# Substitutions in a minibinder against a DUF1795 domain-containing protein

The target was a DUF1795 domain-containing protein from Paenibacillus.

Target sequence: MRIESINKQASMTFEFVQSEEGPLPAIIFSIAIQDNGYDGENREAWFSLSDVAAFQSALAQLHFLRKGTASLESMSPQECKLTIQSVNRKGDFVMEYLLSKHVYLEHTSATRSVSGAFDMNPSDLERFAKFLSAFVSEESL

Starting binder sequence: MSEFEKLKKEYLSLLKAAYEELESKPGVSPELAEKYEKVYEEATAEMNSITDDPQELKHVLYSAAKELYKMAREN

Computed backbone of the complex, before any changes:
Amino acid sequence: MRIESINKQASMTFEFVQSEEGPLPAIIFSIAIQDNGYDGENREAWFSLSDVAAFQSALAQLHFLRKGTASLESMSPQECKLTIQSVNRKGDFVMEYLLSKHVYLEHTSATRSVSGAFDMNPSDLERFAKFLSAFVSEESL
Amino acid sequence: MSEFEKLKKEYLSLLKAAYEELESKPGVSPELAEKYEKVYEEATAEMNSITDDPQELKHVLYSAAKELYKMAREN
């Protein structure tokens, strides 16, 4: 799944890697951001299935109502966070993203991250919600 | 009981279920079982110390579950 900014100068790639079944089901995605030389990738971003389902539902509502916010955060806090929100009722939406990794150094620790935002096509809300629907229907079993 | 205490009880139950499912699998070495137990015990203690922060409770649960699942996959 690829989402390109309206001006075509930024993109996010969101790809399925694997799922984990069990009492707390999880989905693993590979996420890549390319934004004017501020590029980043997390090849193994872990999400709970319930959070993905809630995000998918919120995306559908955001598309239908043209208002509100849809947010998704990784199981490890602040490793990956996506926020899509309306900026007006005319169908203008913004994708906000954070990819982050905690790094342990010899005498301290630090954070490696890339974050930003881009204007998003309304049709990509529908595509993203449809893409995610394939994974949330597995939980119903 | 409060809505937060209901949530904590639910999350503690989910953590326990994930731990017990993994620990009970055939072929789990004593060393791996000890690693599972350490993650489970530390996360349980941390969740019990949280008094009124549902998001922090969820973060502890999810971090522990991810760690357990990664250990199971790698061994």

All structures and outcomes described here were predicted by computation, and none was measured in an experiment.

## Y69->L

The substitution Y69->L, in helix 3 of the binder, made the modelled interaction much weaker than that of the starting design, the first incumbent. Y69 had rested against target E20, L24 and W46 and formed a hydrogen bond to the backbone of L24. The variant could not be placed reliably on the target. Leucine is shorter and its side chain cannot donate a hydrogen bond, so lost reach and polarity were plausible causes.

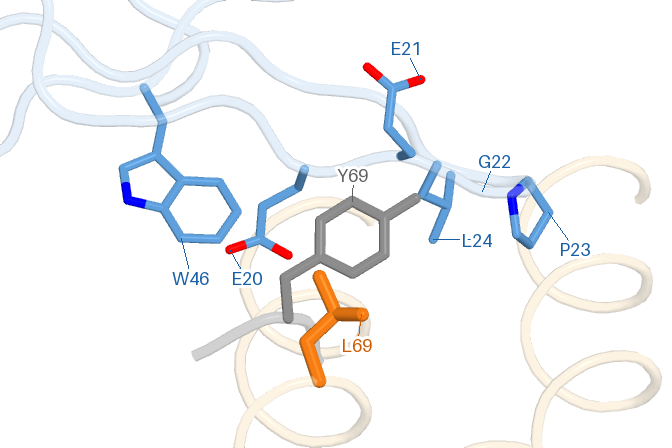
Y69->L is shown with the old side chain in gray, the new one in orange, and target residues including E20, L24 and W46 in blue. In every panel, a dashed line is a polar contact in that particular model; the description keeps to bonds found in a majority of the models.

## K58->Y and K70->R

Pairing K58->Y with K70->R in helix 3 greatly weakened the modelled interaction. In the incumbent, K58 formed a salt bridge with target D51, and K70 lay against target W46. No dependable binding arrangement emerged for the variant. Tyrosine removed the charge facing D51, a likely cost, but its effect could not be separated from that of the arginine.

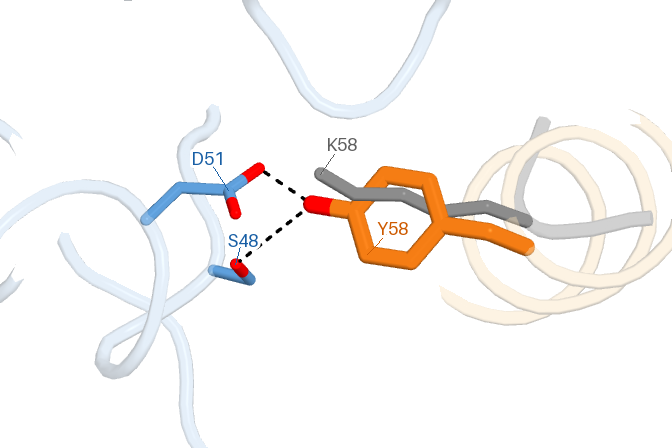
K58->Y is shown beside target S48 and D51.

## L14->F and R73->Y

With L14->F in helix 1 and R73->Y in helix 3, the modelled interaction became weaker. Binder F14 rested on target L24, which the leucine had only grazed. R73 had made a hydrogen bond to target Q18, a salt bridge with E44 and a contact with W46, whereas Y73 simply lay against Q18.

Elsewhere, binder Y62 lost its hydrogen bond to target S48 and its contact with D51, and binder K70 left target W46, although binder K66 reached target M75. The losses appeared to outweigh the new packing, but neither substitution was tested alone.

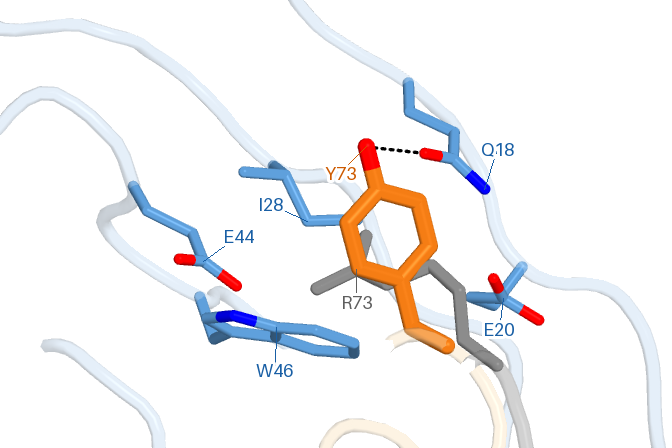
R73->Y is shown with target Q18, E44 and W46.

## Y62->W

The modelled interaction was essentially unchanged by Y62->W in helix 3, and the starting design remained the incumbent. Y62 had touched target L24, S48, D51 and M75, with a hydrogen bond to S48. Tryptophan gave up that bond and the D51 contact but reached target P25, while binder A18 settled against target L24. This looked like an even exchange of polar contacts for nonpolar ones.

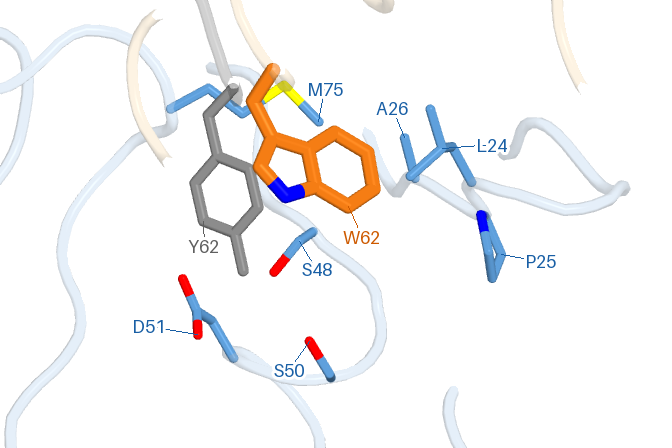
Y62->W is shown among target L24, P25, S48, D51 and M75.

## L61->Y and A65->R

A much weaker modelled interaction followed the helix 3 substitutions L61->Y and A65->R. Binder L61 had packed against target L24, while A65 had only brushed target L24 and M75. The variant's position on the target was uncertain, so no new contacts could be assigned. Both replacements were larger and more polar, and either may have fitted poorly beside these nonpolar residues.

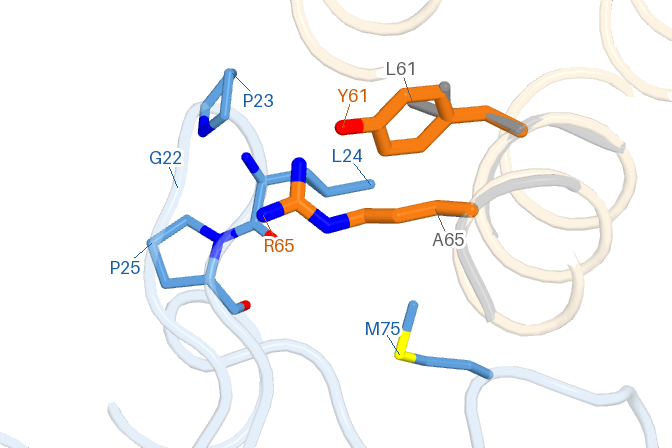
L61->Y and A65->R are shown near target L24 and M75, with the variant superimposed on the earlier design's pose.

## Y69->N

The variant carrying Y69->N had a far weaker modelled interaction than the incumbent. As with leucine, no reliable complex was predicted. Asparagine can donate hydrogen bonds, but it was probably too short to reach the backbone of target L24 while covering E20 and W46 as tyrosine had. Polarity alone did not seem sufficient here.

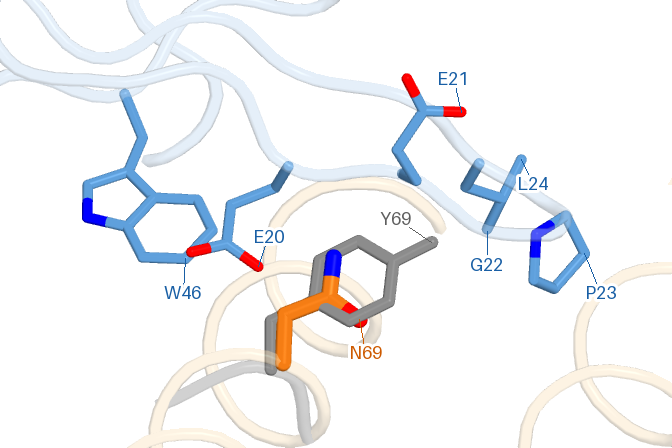
Y69->N is shown with target E20, L24 and W46.

## A65->F

Introducing A65->F in helix 3 weakened the modelled interaction. The alanine had made only glancing contact with target L24 and M75, and the variant had no well-defined placement. Although phenylalanine suits such neighbours chemically, there may have been no room for its ring. A lightly contacting residue does not necessarily border an empty pocket.

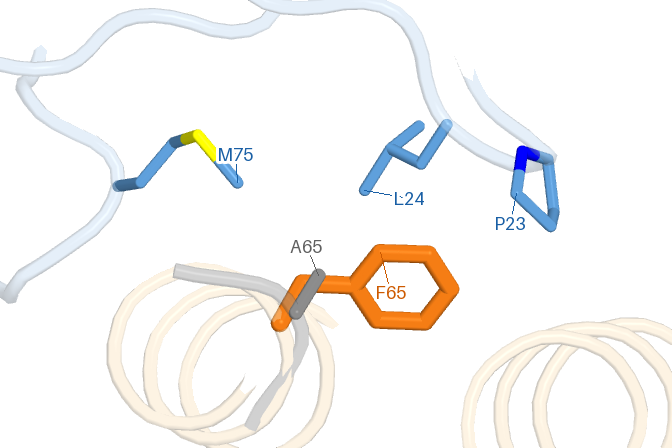
A65->F is shown beside target P23, L24 and M75.

## L61->F

The modelled interaction weakened sharply with L61->F. The incumbent's leucine lay against target L24, but the variant could not be positioned with confidence. Because phenylalanine preserved the nonpolar character, shape was the likelier problem: a flat, bulky ring may not have fitted where a branched side chain did.

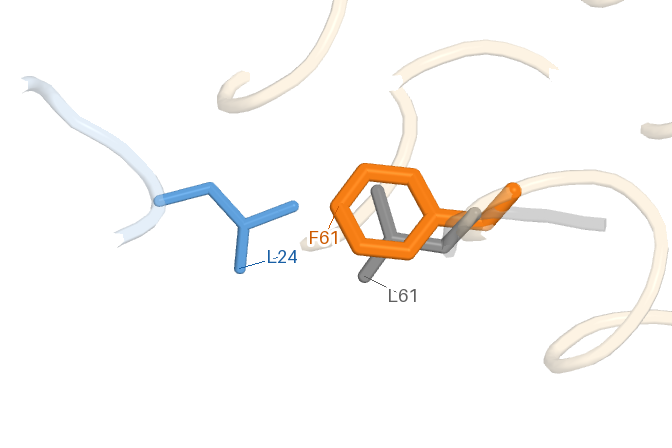
L61->F is shown next to target L24.

## E21->Y

The substitution E21->Y, in binder helix 1, strengthened the modelled interaction, and this variant became the incumbent. The binder's glutamate had scarcely reached target G22 and P23. Tyrosine lay along the target loop at E21, G22 and P23. Glycine leaves the backbone exposed and proline offers a nonpolar ring, both good surfaces for an aromatic side chain. Removing a negative charge near the loop's glutamates may also have helped.

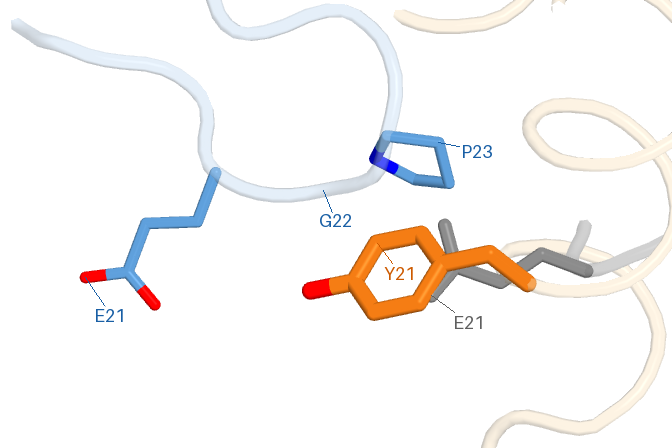
Binder E21->Y is shown with target E21, G22 and P23.

## Y62->N and Y69->R

Together, Y62->N and Y69->R in helix 3 gave a stronger modelled interaction, and both were carried forward. In the incumbent, Y62 had hydrogen bonded to target S48 and D51 and touched M75, and N62 kept only the M75 contact. Y69 had packed against target E20, A26 and W46 and bonded to the L24 backbone. R69 kept all of these except A26, and added a salt bridge with target E20 and hydrogen bonds to the backbone of target E21 and P23.

Binder A18 also gained contact with target P23, and binder K70 formed a salt bridge with target E44. Arginine seemed well suited to the acidic loop, with a long stem for packing and a charged tip that donates hydrogen bonds in several directions. The gain nevertheless belonged to the pair, since neither substitution was made alone.

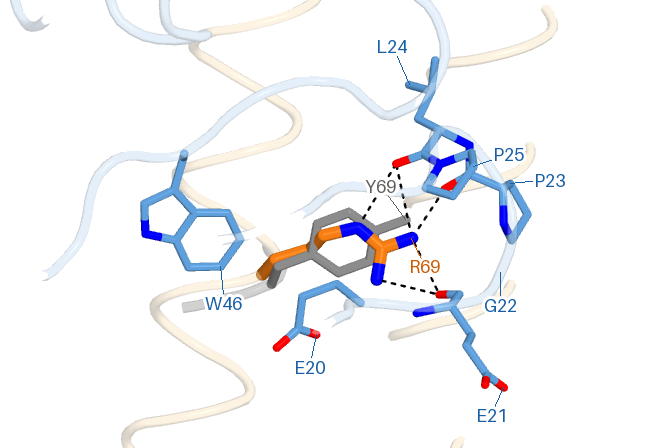
Y69->R is shown with target W46 and the segment from E20 to P25.

## A18->L

The modelled interaction grew stronger with A18->L in helix 1, which joined the incumbent. Leucine touched the same target residues as alanine, P23 and L24, while binder A65 lost its contact with L24. With no new partners to explain the gain, the likeliest reason was that leucine covered the same nonpolar patch more fully.

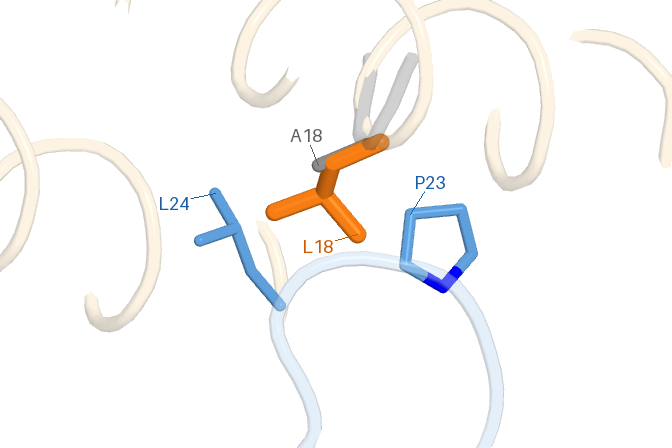
A18->L is shown beside target P23 and L24.

## L15->M and L18->K

Combining L15->M and L18->K in helix 1 left the modelled interaction much weaker. Binder L15 had only skimmed target L24, whereas L18 had sat on P23 and L24. The prediction gave no trustworthy arrangement for the variant. Placing a charged lysine on a nonpolar patch was a plausible cause, although a contribution from methionine could not be excluded.

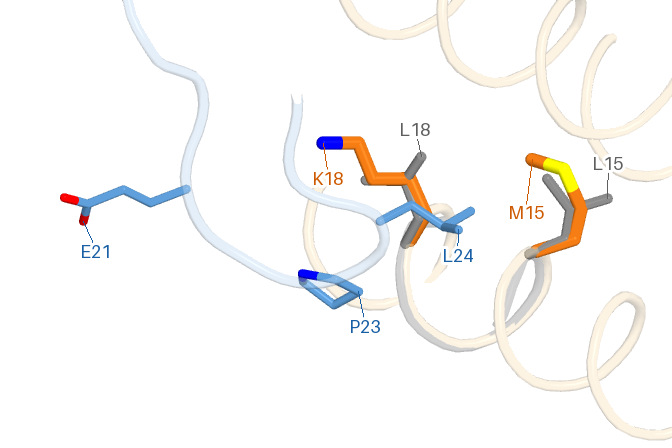
L15->M and L18->K are shown near target E21, P23 and L24, with the variant superimposed on the earlier design's pose.

## L18->P and R69->W

The substitutions L18->P and R69->W produced a far weaker modelled interaction. Binder P18 still touched target P23 and L24, but proline lacks a backbone amide hydrogen and may have strained helix 1. Binder W69 lay against target E20, E21, G22 and W46 and kept the hydrogen bond to the L24 backbone. It lacked arginine's salt bridge to E20 and its bonds to the backbone of target E21 and P23. Either change could have accounted for the decline.

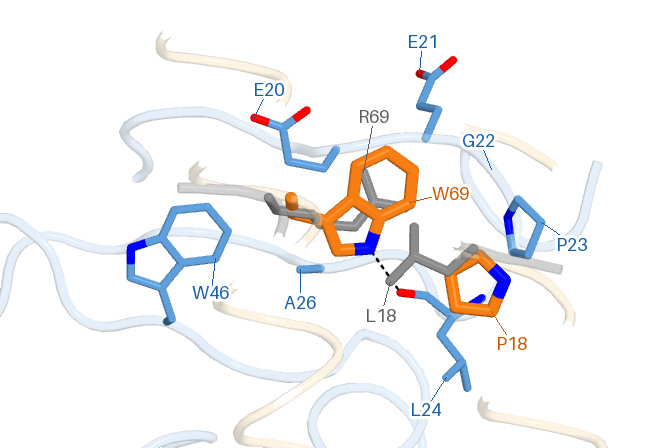
L18->P and R69->W are shown with target E20, P23, L24 and W46.

## R69->F

On its own, R69->F made the modelled interaction weaker. Phenylalanine packed against target E20, A26 and W46 but could form neither the salt bridge nor the backbone hydrogen bonds. Binder K70 also lost its salt bridge with target E44, while binder R73 gained a hydrogen bond to target Q18. This single substitution suggested that packing at position 69 could not replace arginine's polar contacts.

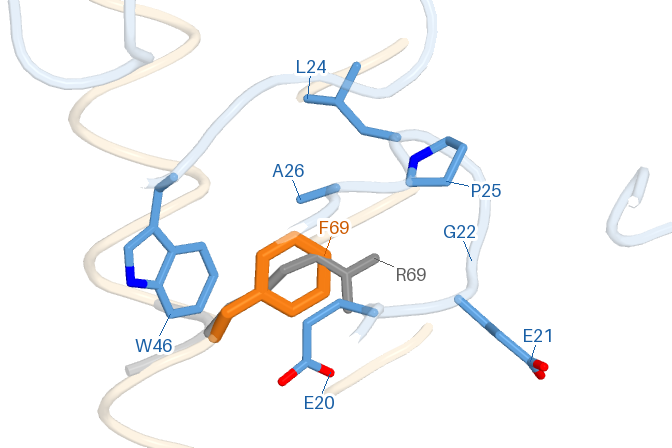
R69->F is shown among target E20, L24, A26 and W46.

## R73->H

After R73->H, near the end of helix 3, the modelled interaction was about as strong as before, and the incumbent kept its arginine. R73 had formed a salt bridge with target E44 and touched W46. Histidine stayed against W46 and, in place of the salt bridge, packed and hydrogen bonded with target E20. One polar contact apparently compensated for the other.

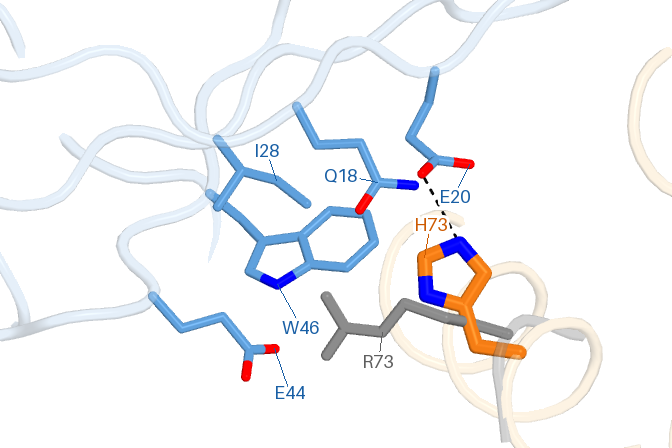
R73->H is shown with target E20, E44 and W46.

## L18->Y

A large drop in the strength of the modelled interaction came with L18->Y. Leucine had fitted against target P23 and L24, whereas the variant had no convincing placement. Tyrosine may have been too bulky or too polar for this spot. The side chain that had helped at binder position 21 thus did not suit a site one helical turn away.

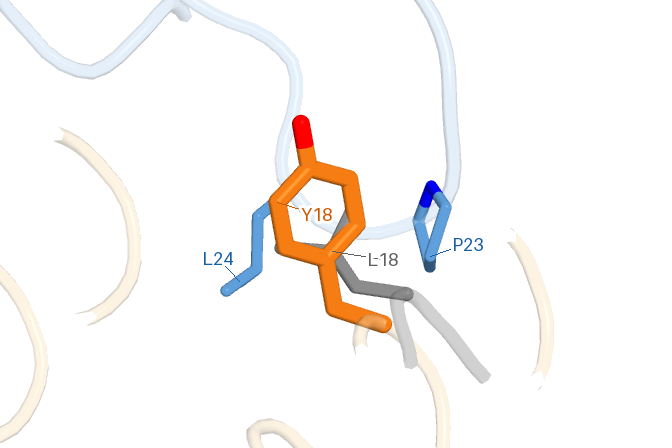
L18->Y is shown beside target P23 and L24.

## Y19->K and K70->L

The variant with Y19->K in helix 1 and K70->L in helix 3 showed a stronger modelled interaction and became the incumbent. Neither residue at binder position 19 made a persistent contact with the target. L70 remained against target W46 but gave up the lysine's salt bridge with target E44. The contacts alone did not explain the gain. Leucine may have matched the tryptophan ring better, or K19 may have acted indirectly through the binder's fold or charge.

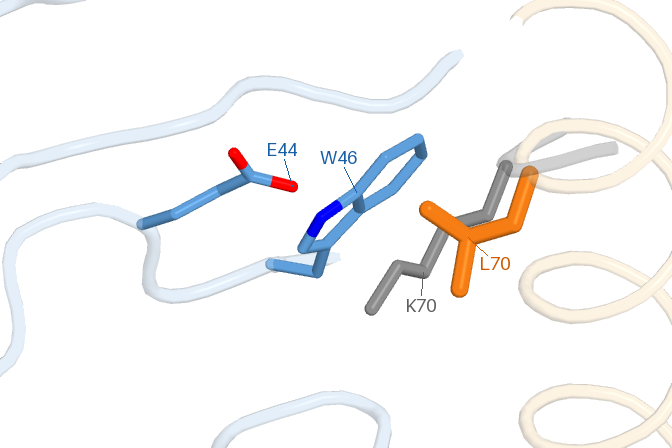
K70->L is shown with target E44 and W46.

## N62->D

The substitution N62->D made little difference to the modelled interaction and was not retained. Aspartate touched target M75 as asparagine had, but brought a negative charge close to target D51. Any repulsion seemed to cost little, perhaps because water screened the charges.

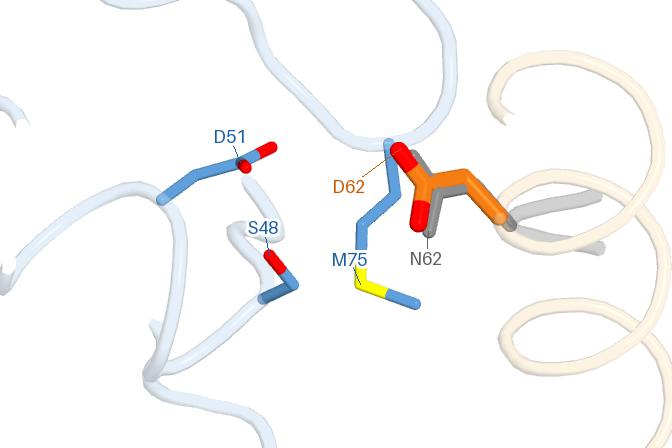
N62->D is shown near target S48, D51 and M75.

## A17->I

With A17->I in helix 1, the modelled interaction held roughly steady, and the incumbent stayed in place. Both side chains rested on target P23. In the variant, binder Y21 lost contact with target E21, and binder R69 lost its hydrogen bond to the backbone of target L24. Any benefit from the larger side chain may have been offset by these changes along the loop.

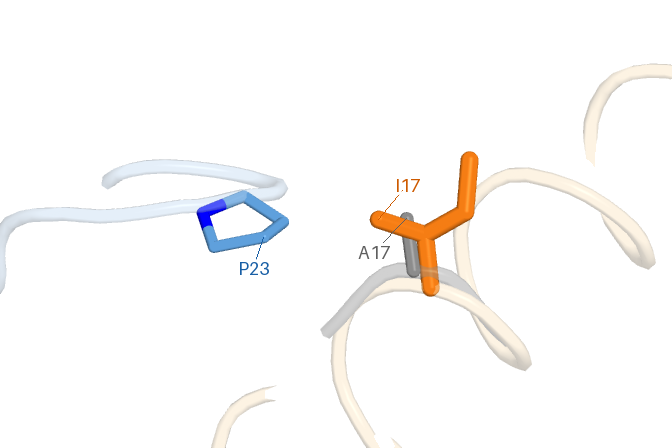
A17->I is shown next to target P23.

## The resulting design

The best design overall carried A18->L, Y19->K, E21->Y, Y62->N, Y69->R and K70->L. Its modelled interaction was much stronger than that of the starting design, and its interface was predicted with confidence.

Final binder sequence: MSEFEKLKKEYLSLLKALKEYLESKPGVSPELAEKYEKVYEEATAEMNSITDDPQELKHVLNSAAKELRLMAREN

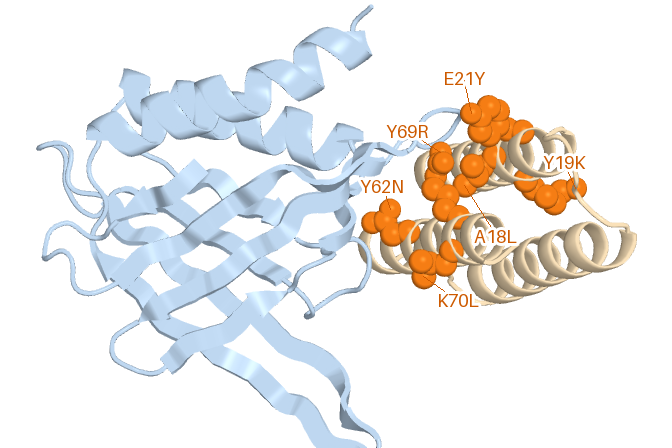
The whole final complex is shown with the target in pale blue, the binder in pale orange, and the side chains that differ from the start as orange spheres.

## What the predictions favored against this target

The predictions favored a binder that held the target segment from E20 to L24 with helices 1 and 3. On helix 1, this meant tyrosine at position 21 along target E21, G22 and P23, and a medium-sized aliphatic residue, leucine, at position 18 against target P23 and L24. Binder L14, A17 and L61 completed the nonpolar cover. On helix 3, position 69 called for a long hydrogen-bond donor, with arginine pairing with target E20, bonding to the loop backbone and resting on W46.

Around this core, binder L70 and K66 lay against target W46, and K66 also engaged target S76 and E79. Positive residues at binder positions 58 and 73 paired with target D51 and E44, respectively, and binder H59 rested on target P77, although K66 and H59 were never varied. Binder position 62, beside target M75, tolerated quite different side chains, and position 73 accepted histidine.

The predictions disfavored short or purely nonpolar side chains at binder position 69, and aromatic rings at positions 18, 61 and 65. Lysine or proline at position 18 and loss of the positive charge at position 58 also appeared worth avoiding, though that evidence came only from paired substitutions.